The target was the helix-turn-helix type 11 domain-containing protein from a Flavobacteriales bacterium.

Target sequence: METIADYFSKDDKIAKLEKRISDYRLKVQVQRSQKDKAIIMRDAEKAKRIRTCNVLINLVSSGKLLLTTKEIADLCFVSEKSVREARARLNKLKI

Starting minibinder: MSEEYIEELFEYLRDVNDTRDIDRLFEELGGDPEYEEEYRRAKRAQENFLDEVSRRLREILERRQ

Folding the sequences together gives this model.
């Protein structure tokens, strides 16, 4: 049978283990968040190319700029297919 | 196309392609040397794209005047 002192020793061990688990979970969450930020940072230029492509498509569709599908694709380092698909999506949203 | 409209277009492109977002992300990473090379590469790539798209677009627009 456990003594009174053994009982309180068990509670202290449980509390220490719970703290270690909590600290480990937080460390994992922080590491995942850092990885996500690094991925976003690494891919930021690609995201900006796509955003720039959409800006140019909108200006062409509104008549404010004269560019061909090939010119937009070449400017933004994307395929002509991607430009055509983006134009179709933007036209659906305007209707 | 007027010079005023062209200036507004390039100002907007500069805003879309600024590097402030990745600067903040690197600061949130504590300037960790593990990520420093990745940050410098990403920043240079963004600046290079802005320079190149701006140069090419200006050439196209000047050709059409």
């Amino acid at each position: 049978m456990e003594t009174i002192a053994d009982y309180f020793s068990k509670d202290d061990k449980i509390a220490k283990l719970e703290k270690r688990i909590s600290d480990y979970r937080l460390k994992v969450q922080v590491q995942r968040s850092q990885k996500d930020k690094a991925i976003i940072m690494r891919d930021a230029e690609k995201a900006k190319r796509i955003r720039t492509c959409n800006v140019l498509i909108n200006l062409v569709s509104s008549g404010k700029l004269l560019l061909t599908t090939k010119e937009i694709a070449d400017l933004c380092f994307v395929s002509e297919k991607s430009v055509r698909e983006a134009r179709a999506r933007l036209n659906k949203l305007k209707i | 196309m007027s010079e005023e409209y062209i200036e507004e277009l390039f100002e907007y492109l500069r805003d879309v392609n600024d590097t402030r977002d990745i600067d903040r992300l690197f600061e949130e990473l504590g300037g960790d040397p593990e990520y420093e090379e990745e940050y410098r590469r990403a920043k240079r790539a963004q600046e290079n794209f802005l320079d190149e798209v701006s140069r090419r677009l200006r050439e196209i627009l000047e050709r059409r005047q």

Every structure and binding outcome I'll describe was computed, not measured.

## Variant 1: Tyr12Lys and Arg64Gln

In the starting binder, Tyr12 rested on target Val55, while Arg64 hydrogen-bonded to the target's Leu66 backbone and formed a salt bridge with its Glu71. With these edits, predicted binding improved, and this variant became the baseline.

Lys12 still touched Val55, and Gln64 kept the backbone bond without the salt bridge. That bridge was apparently dispensable, though the contacts didn't explain the gain.

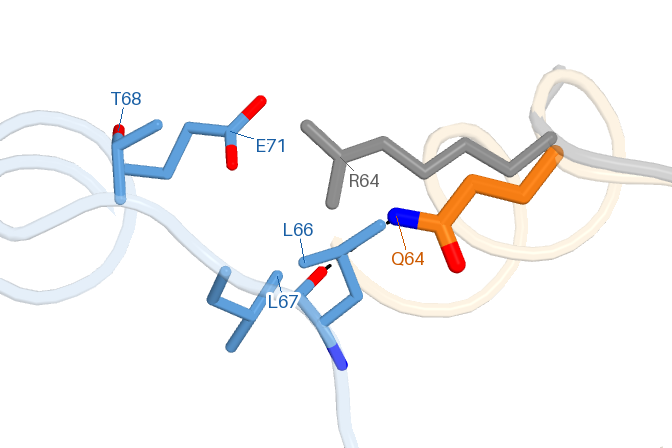
Arg64Gln beside target Leu66 and Glu71, with the old side chain gray, the new one orange and target residues blue. These views use one predicted model apiece and draw its polar contacts as dashes; some don't hold up in repeat predictions, and the text doesn't count them.

## Variant 2: Ile22Leu and Phe49Gln

Binder Ile22, in helix 2, touched target Met41. Phe49, in helix 3, nestled among target Arg49, Thr52, Cys76 and Phe77. Should both edits be made, the prediction went, recognition would deteriorate sharply.

No reliable bound arrangement emerged. I suspected that polar glutamine couldn't replace the ring's broad packing, but either edit could have been responsible.

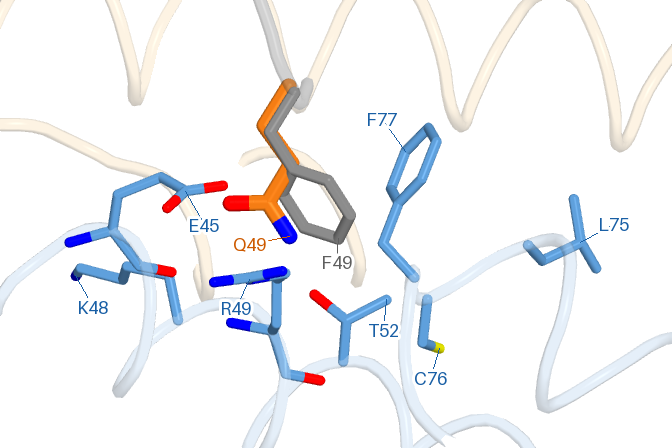
Phe49Gln among target Arg49, Thr52, Cys76 and Phe77.

## Variant 3: Ile22Leu and Gln64Glu

The same edit beside target Met41 now came with one at binder Gln64, which bonded to the target's Leu66 backbone. For predicted binding, the pair was highly detrimental.

Leu22 still met Met41, but Glu64 only grazed Leu66. A charged glutamate side chain cannot donate a hydrogen bond as arginine and glutamine can, which may have mattered.

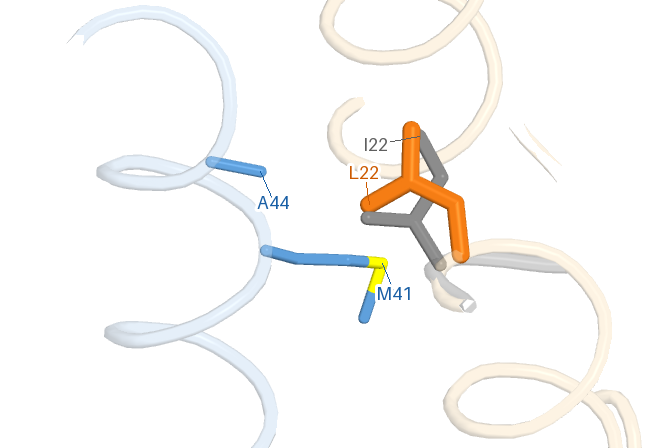
Ile22Leu near target Met41 and Ala44.

## Variant 4: Tyr5Asp and Ala42Trp

Tyr5, in binder helix 1, lay against target Lys64 and bonded to its backbone, while Ala42 just brushed target Met41. Carrying these edits, the binder was expected to attach less firmly.

Asp5 formed a salt bridge with Lys64, and Trp42 packed and hydrogen-bonded with Met41. However, binder Asp18 and Asp21 lost their bonds to target Lys48, so perhaps the bulky tryptophan shifted the fit.

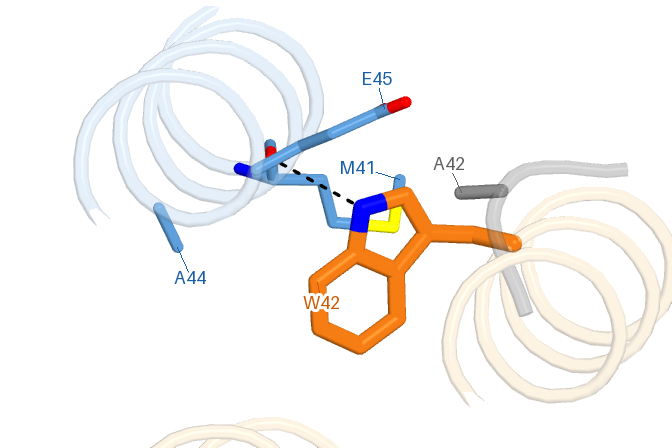
Ala42Trp beside target Met41, Ala44 and Glu45.

## Variant 5: Asp18Glu and Tyr35Arg

Asp18, in a binder loop, bonded through its backbone to target Lys48, and Tyr35 leaned on target Gln34 and Ala38. On the prediction, I'd call this pair a heavy loser for binding.

The binder couldn't be placed with confidence. Glutamate may have reshaped the loop, or arginine may have suited this positively charged target helix poorly.

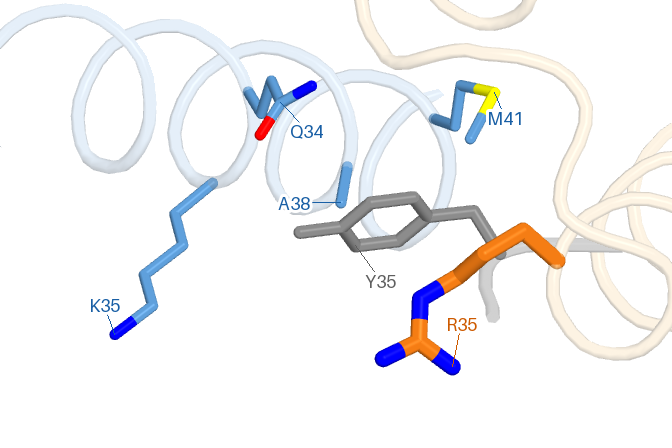
Tyr35Arg, laid onto the baseline's pose, near target Gln34 and Ala38.

## Variant 6: Asp18Tyr and Glu38Val

Binder Asp18, the partner of target Lys48, changed again, along with Glu38, which touched target Arg42. With these edits, modelled binding weakened greatly.

Again there was no trustworthy complex to inspect. Both replacements of Asp18 had now fared badly, hinting that aspartate supported the loop's shape, though neither was tested alone.

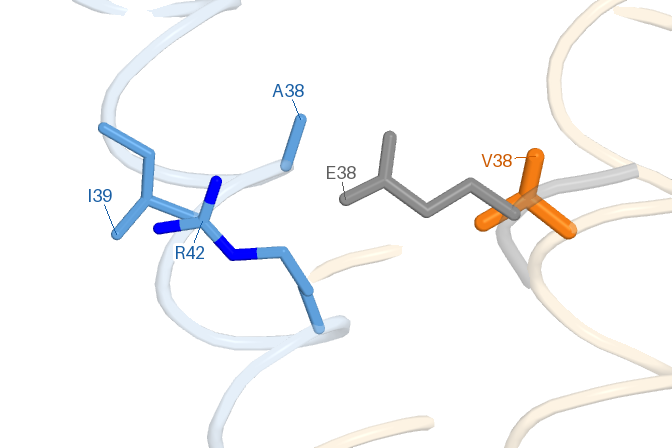
Glu38Val, laid onto the baseline's pose, near target Ala38 and Arg42.

## Variant 7: Leu25Ile and Glu38Leu

Binder Leu25 lay across target Lys37, Ile40 and Met41, and Glu38 met target Arg42. Should these edits be made, recognition was predicted to continue essentially unaltered, so the baseline stayed.

Ile25 kept the same partners, and Leu38 reached target Ala38 and Met41 as well as Arg42. Similar hydrophobic bulk seemed sufficient at position 25, and the charge at 38 seemed optional.

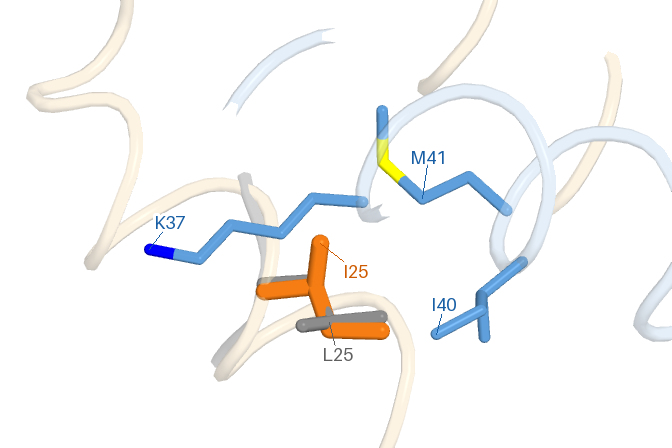
Leu25Ile against target Lys37, Ile40 and Met41.

## Variant 8: Asn17Phe and Arg56Lys

Both binder residues made hydrogen bonds, Asn17 to target Thr52 and Arg56 to the backbone of target Asp74. For computed binding, the edits were severely detrimental.

Phe17 hardly reached Thr52, and Lys56 settled against target Leu75. Both bonds were gone, a plausible cause: phenylalanine has no polar side-chain group, and lysine lacks arginine's reach.

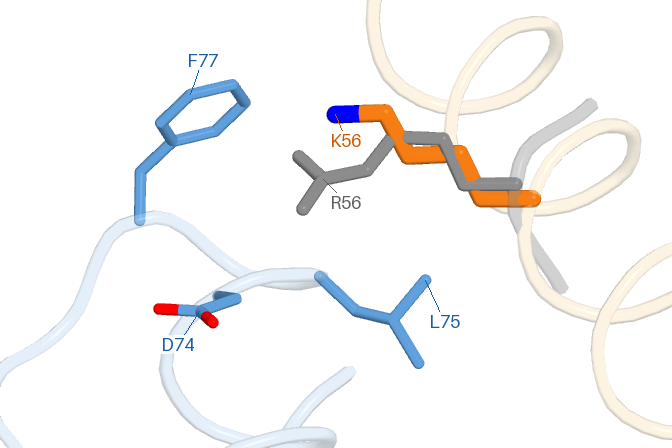
Arg56Lys near target Asp74, Leu75 and Phe77.

## Variant 9: Phe26Asp and Glu28Tyr

In binder helix 2, Phe26 skimmed target Met41, and Glu28 formed a salt bridge with target Lys37. Carrying these edits, the binder was predicted to attach far less firmly.

Tyr28 found no lasting partner, and binder Leu25 and Leu29 lost some packing. Asp26 still skimmed Met41, but a charge among hydrophobic neighbours may have unsettled the helix.

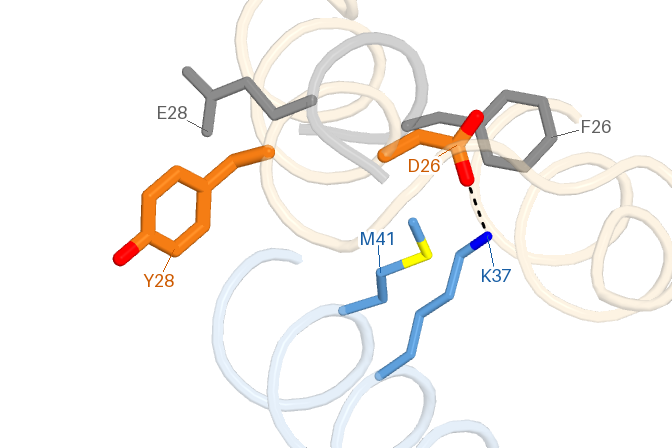
Glu28Tyr and Phe26Asp near target Lys37 and Met41, with the old binder laid onto the new pose.

## Variant 10: Ile22Arg and Leu29Phe

Binder Ile22 and Leu29 both touched target Met41, and Leu29 also met target Gln34 and Lys37. I'd call this pair a big loser for predicted binding.

No convincing complex formed, leaving no contacts to explain it. My guess was that charged arginine sat poorly against the greasy methionine.

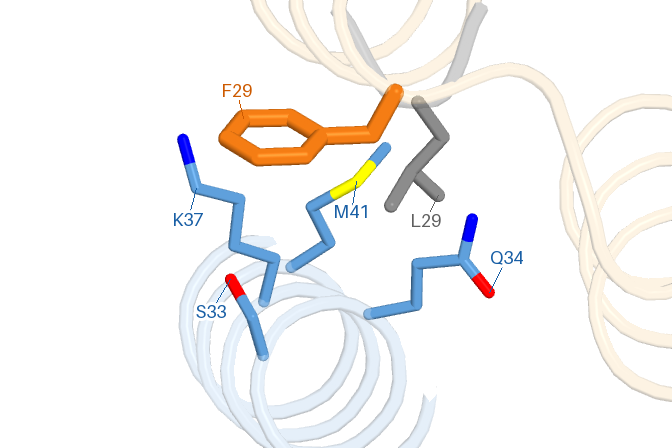
Leu29Phe near target Gln34, Lys37 and Met41.

## Variant 11: Ile22Leu and Gln46His

Binder Ile22 sat on target Met41, while Gln46 lay along target Ala44, Glu45 and Lys48, hydrogen-bonding to the lysine. With these edits, computed binding weakened sharply.

His46 touched Lys48 without that bond, and Leu22 only grazed Met41 and Ala44. Every variant with Ile22Leu had fallen far behind, which made it a suspect, though it was never isolated.

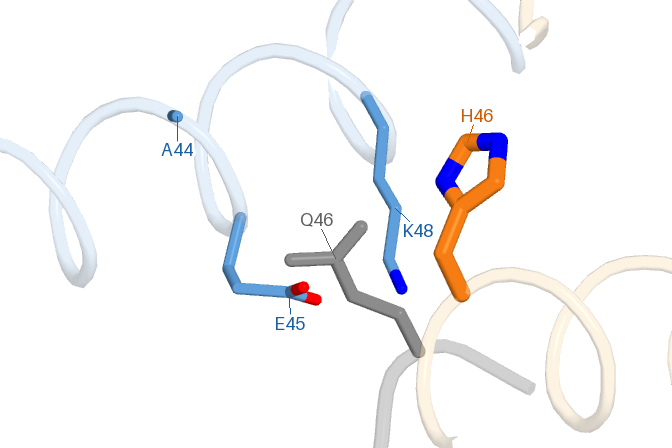
Gln46His beside target Ala44, Glu45 and Lys48.

## Variant 12: Tyr5Phe and Val16Ile

In binder helix 1, Tyr5 packed and hydrogen-bonded with target Lys64, and Val16 touched target Arg51. Should these edits be made, recognition was expected to improve, and this variant became the baseline.

Phe5 gave up the hydrogen bond but touched target Leu59 as well as Lys64. Ile16 stayed on Arg51, and binder Met1 and Leu9 gained contact with target Leu65. Better hydrophobic packing probably helped, even with binder Lys12 now near the like-charged Arg51.

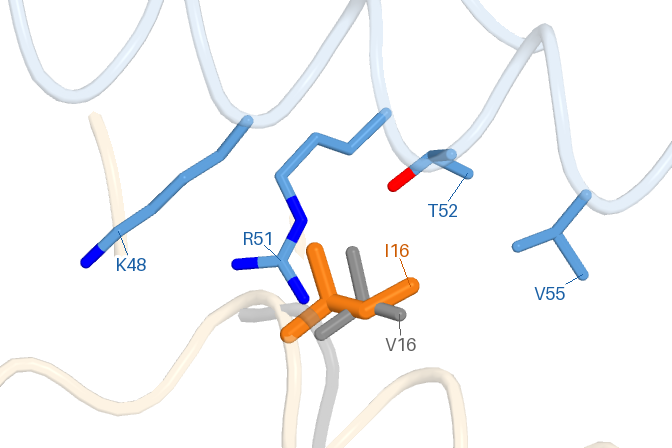
Val16Ile near target Arg51, Thr52 and Val55.

## Variant 13: Glu8Ala and Ile22Phe

Binder Glu8 had no consistent target contact, and Ile22 touched target Met41. For predicted binding, the pair was neutral, and it wasn't kept.

Ala8 brushed target Ile4 and Phe8, while Phe22 spread across target Met41, Ala44, Glu45 and Lys48. Losses elsewhere, at target Lys37 and Lys48, may have cancelled that extra packing.

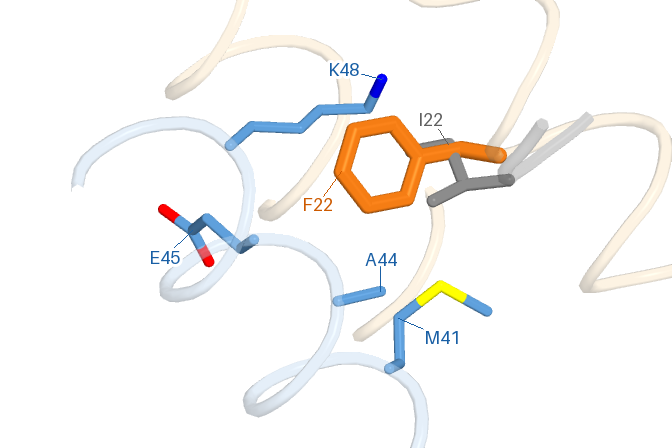
Ile22Phe near target Met41, Ala44, Glu45 and Lys48, with the old binder laid onto the new pose.

## Variant 14: Ala45Tyr and Gln46Tyr

These neighbours in binder helix 3 both touched target Glu45, and Gln46 bonded to target Lys48. Carrying both tyrosines, the modelled binder attached much less firmly.

Tyr45 bonded to target Arg49, and Tyr46 to the backbone of target Ala44 and Glu45. But position 46 lost its bond to Lys48, and binder Glu28 its salt bridge. The two rings may have crowded the interface.

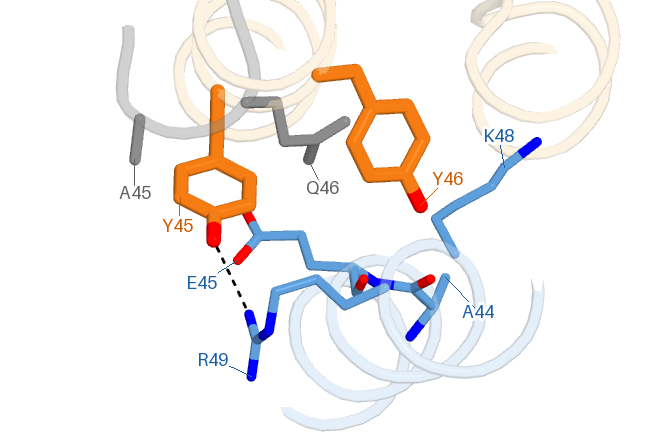
Gln46Tyr and Ala45Tyr beside target Ala44, Glu45, Lys48 and Arg49.

## Variant 15: Phe5Glu and Lys12Trp

Binder Phe5 rested on target Leu59 and Lys64, and Lys12 sat near target Arg51. I'd call these edits a loser for modelled binding.

Glu5 formed a salt bridge with Lys64 and Trp12 met target Val55, but binder Met1 and Leu9 left target Leu65. As with aspartate earlier, a salt bridge seemed a poor exchange for the ring at position 5.

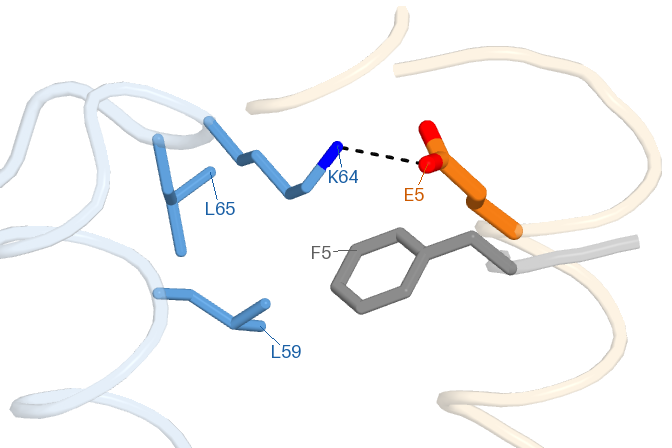
Phe5Glu near target Leu59, Lys64 and Leu65.

## Variant 16: Ile16Trp and Ala42Phe

Binder Ile16 lay against target Arg51, and Ala42 scarcely reached target Met41. With these edits, predicted binding weakened greatly.

Trp16 kept Arg51 and added a backbone bond to target Lys48, while Phe42 pressed on Met41. Yet binder Glu28 and Glu38 lost packing on target Lys37 and Arg42, respectively. Added bulk may again have disturbed the fit.

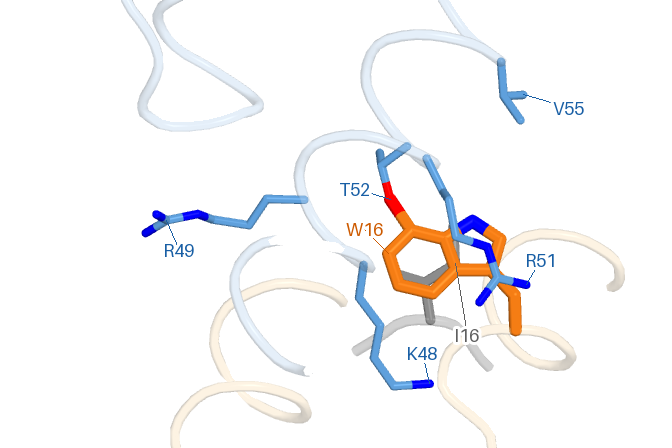
Ile16Trp near target Lys48, Arg51 and Val55.

## Variant 17: Leu57Phe and Leu61Phe

Late in binder helix 3, Leu57 met target Leu67 and Leu75, and Leu61 brushed target Leu65. Should both become phenylalanine, recognition was predicted to deteriorate badly.

Phe57 kept Leu75 but traded Leu67 for Leu65, which binder Leu9 no longer touched. Phe61 made no stable contact. Shape, I inferred, mattered here as well as hydrophobicity.

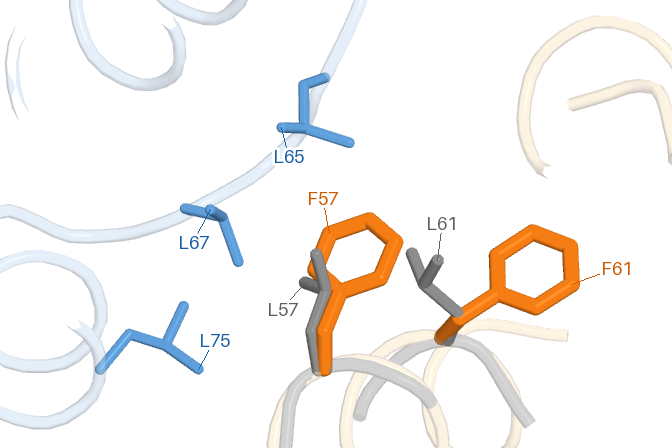
Leu57Phe and Leu61Phe near target Leu65, Leu67 and Leu75, with the old binder laid onto the new pose.

## Variant 18: Leu25Met and Phe49Met

Binder Leu25 covered target Lys37, Ile40 and Met41, and Phe49 met target Arg49, Thr52, Cys76 and Phe77. For computed binding, the edits were detrimental.

Met25 shifted to target Ile40 and Ala44, and Met49 kept only Arg49 and Cys76. Slender, flexible methionine probably filled these sites less well.

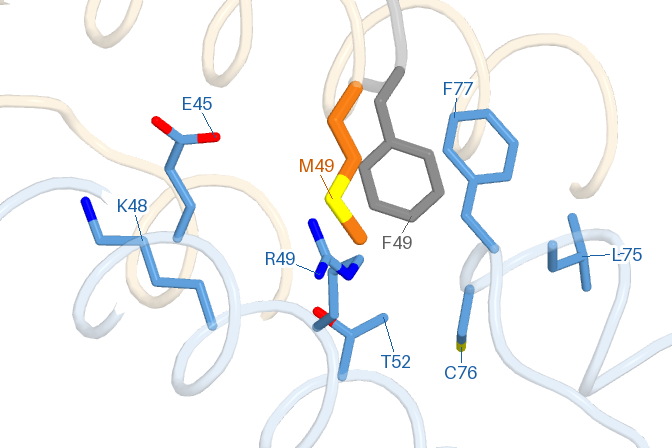
Phe49Met among target Arg49, Thr52, Cys76 and Phe77.

## What the predictions favored

The best design was variant 12, carrying Tyr5Phe, Tyr12Lys, Val16Ile and Arg64Gln. It was predicted to bind far better than the start, with a confidently modelled interface.

Final sequence: MSEEFIEELFEKLRDINDTRDIDRLFEELGGDPEYEEEYRRAKRAQENFLDEVSRRLREILERQQ

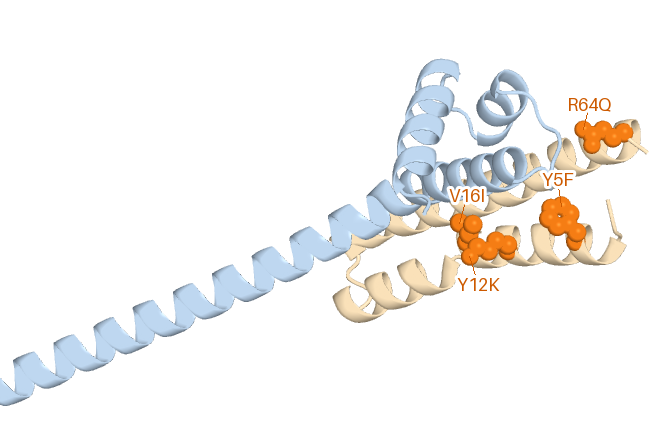
The whole final complex, with the target pale blue, the binder pale orange and side chains that differ from the start as orange spheres.

Because edits always came in pairs, my lessons about single positions are inferences. In binder helix 1, the predictions favored phenylalanine at 5, against target Leu59 and Lys64, together with isoleucine at 16. In helix 2, they favored hydrophobic side chains at 22, 25, 26 and 29 along the target's Lys37 to Met41 stretch, tolerating phenylalanine at 22 and isoleucine at 25. In helix 3, they favored an aromatic ring at 49, reaching target Thr52 and Phe77, and leucine at 57, against target Leu67 and Leu75.

Around that packing, they favored keeping the binder's polar links: Asp18, Asp21 and Gln46 to target Lys48, Asn17 to target Thr52, Glu28 to target Lys37, and hydrogen-bond donors such as Arg56 and Gln64 to the target's backbone.

They disfavored binders with acids at 5, 26 or 64, leucine or arginine at 22, or large rings at 16, 17, 42, 45, 46 or 57. Overall, the predictions favored modest refinements that preserved the existing fit over bulky additions that made new contacts.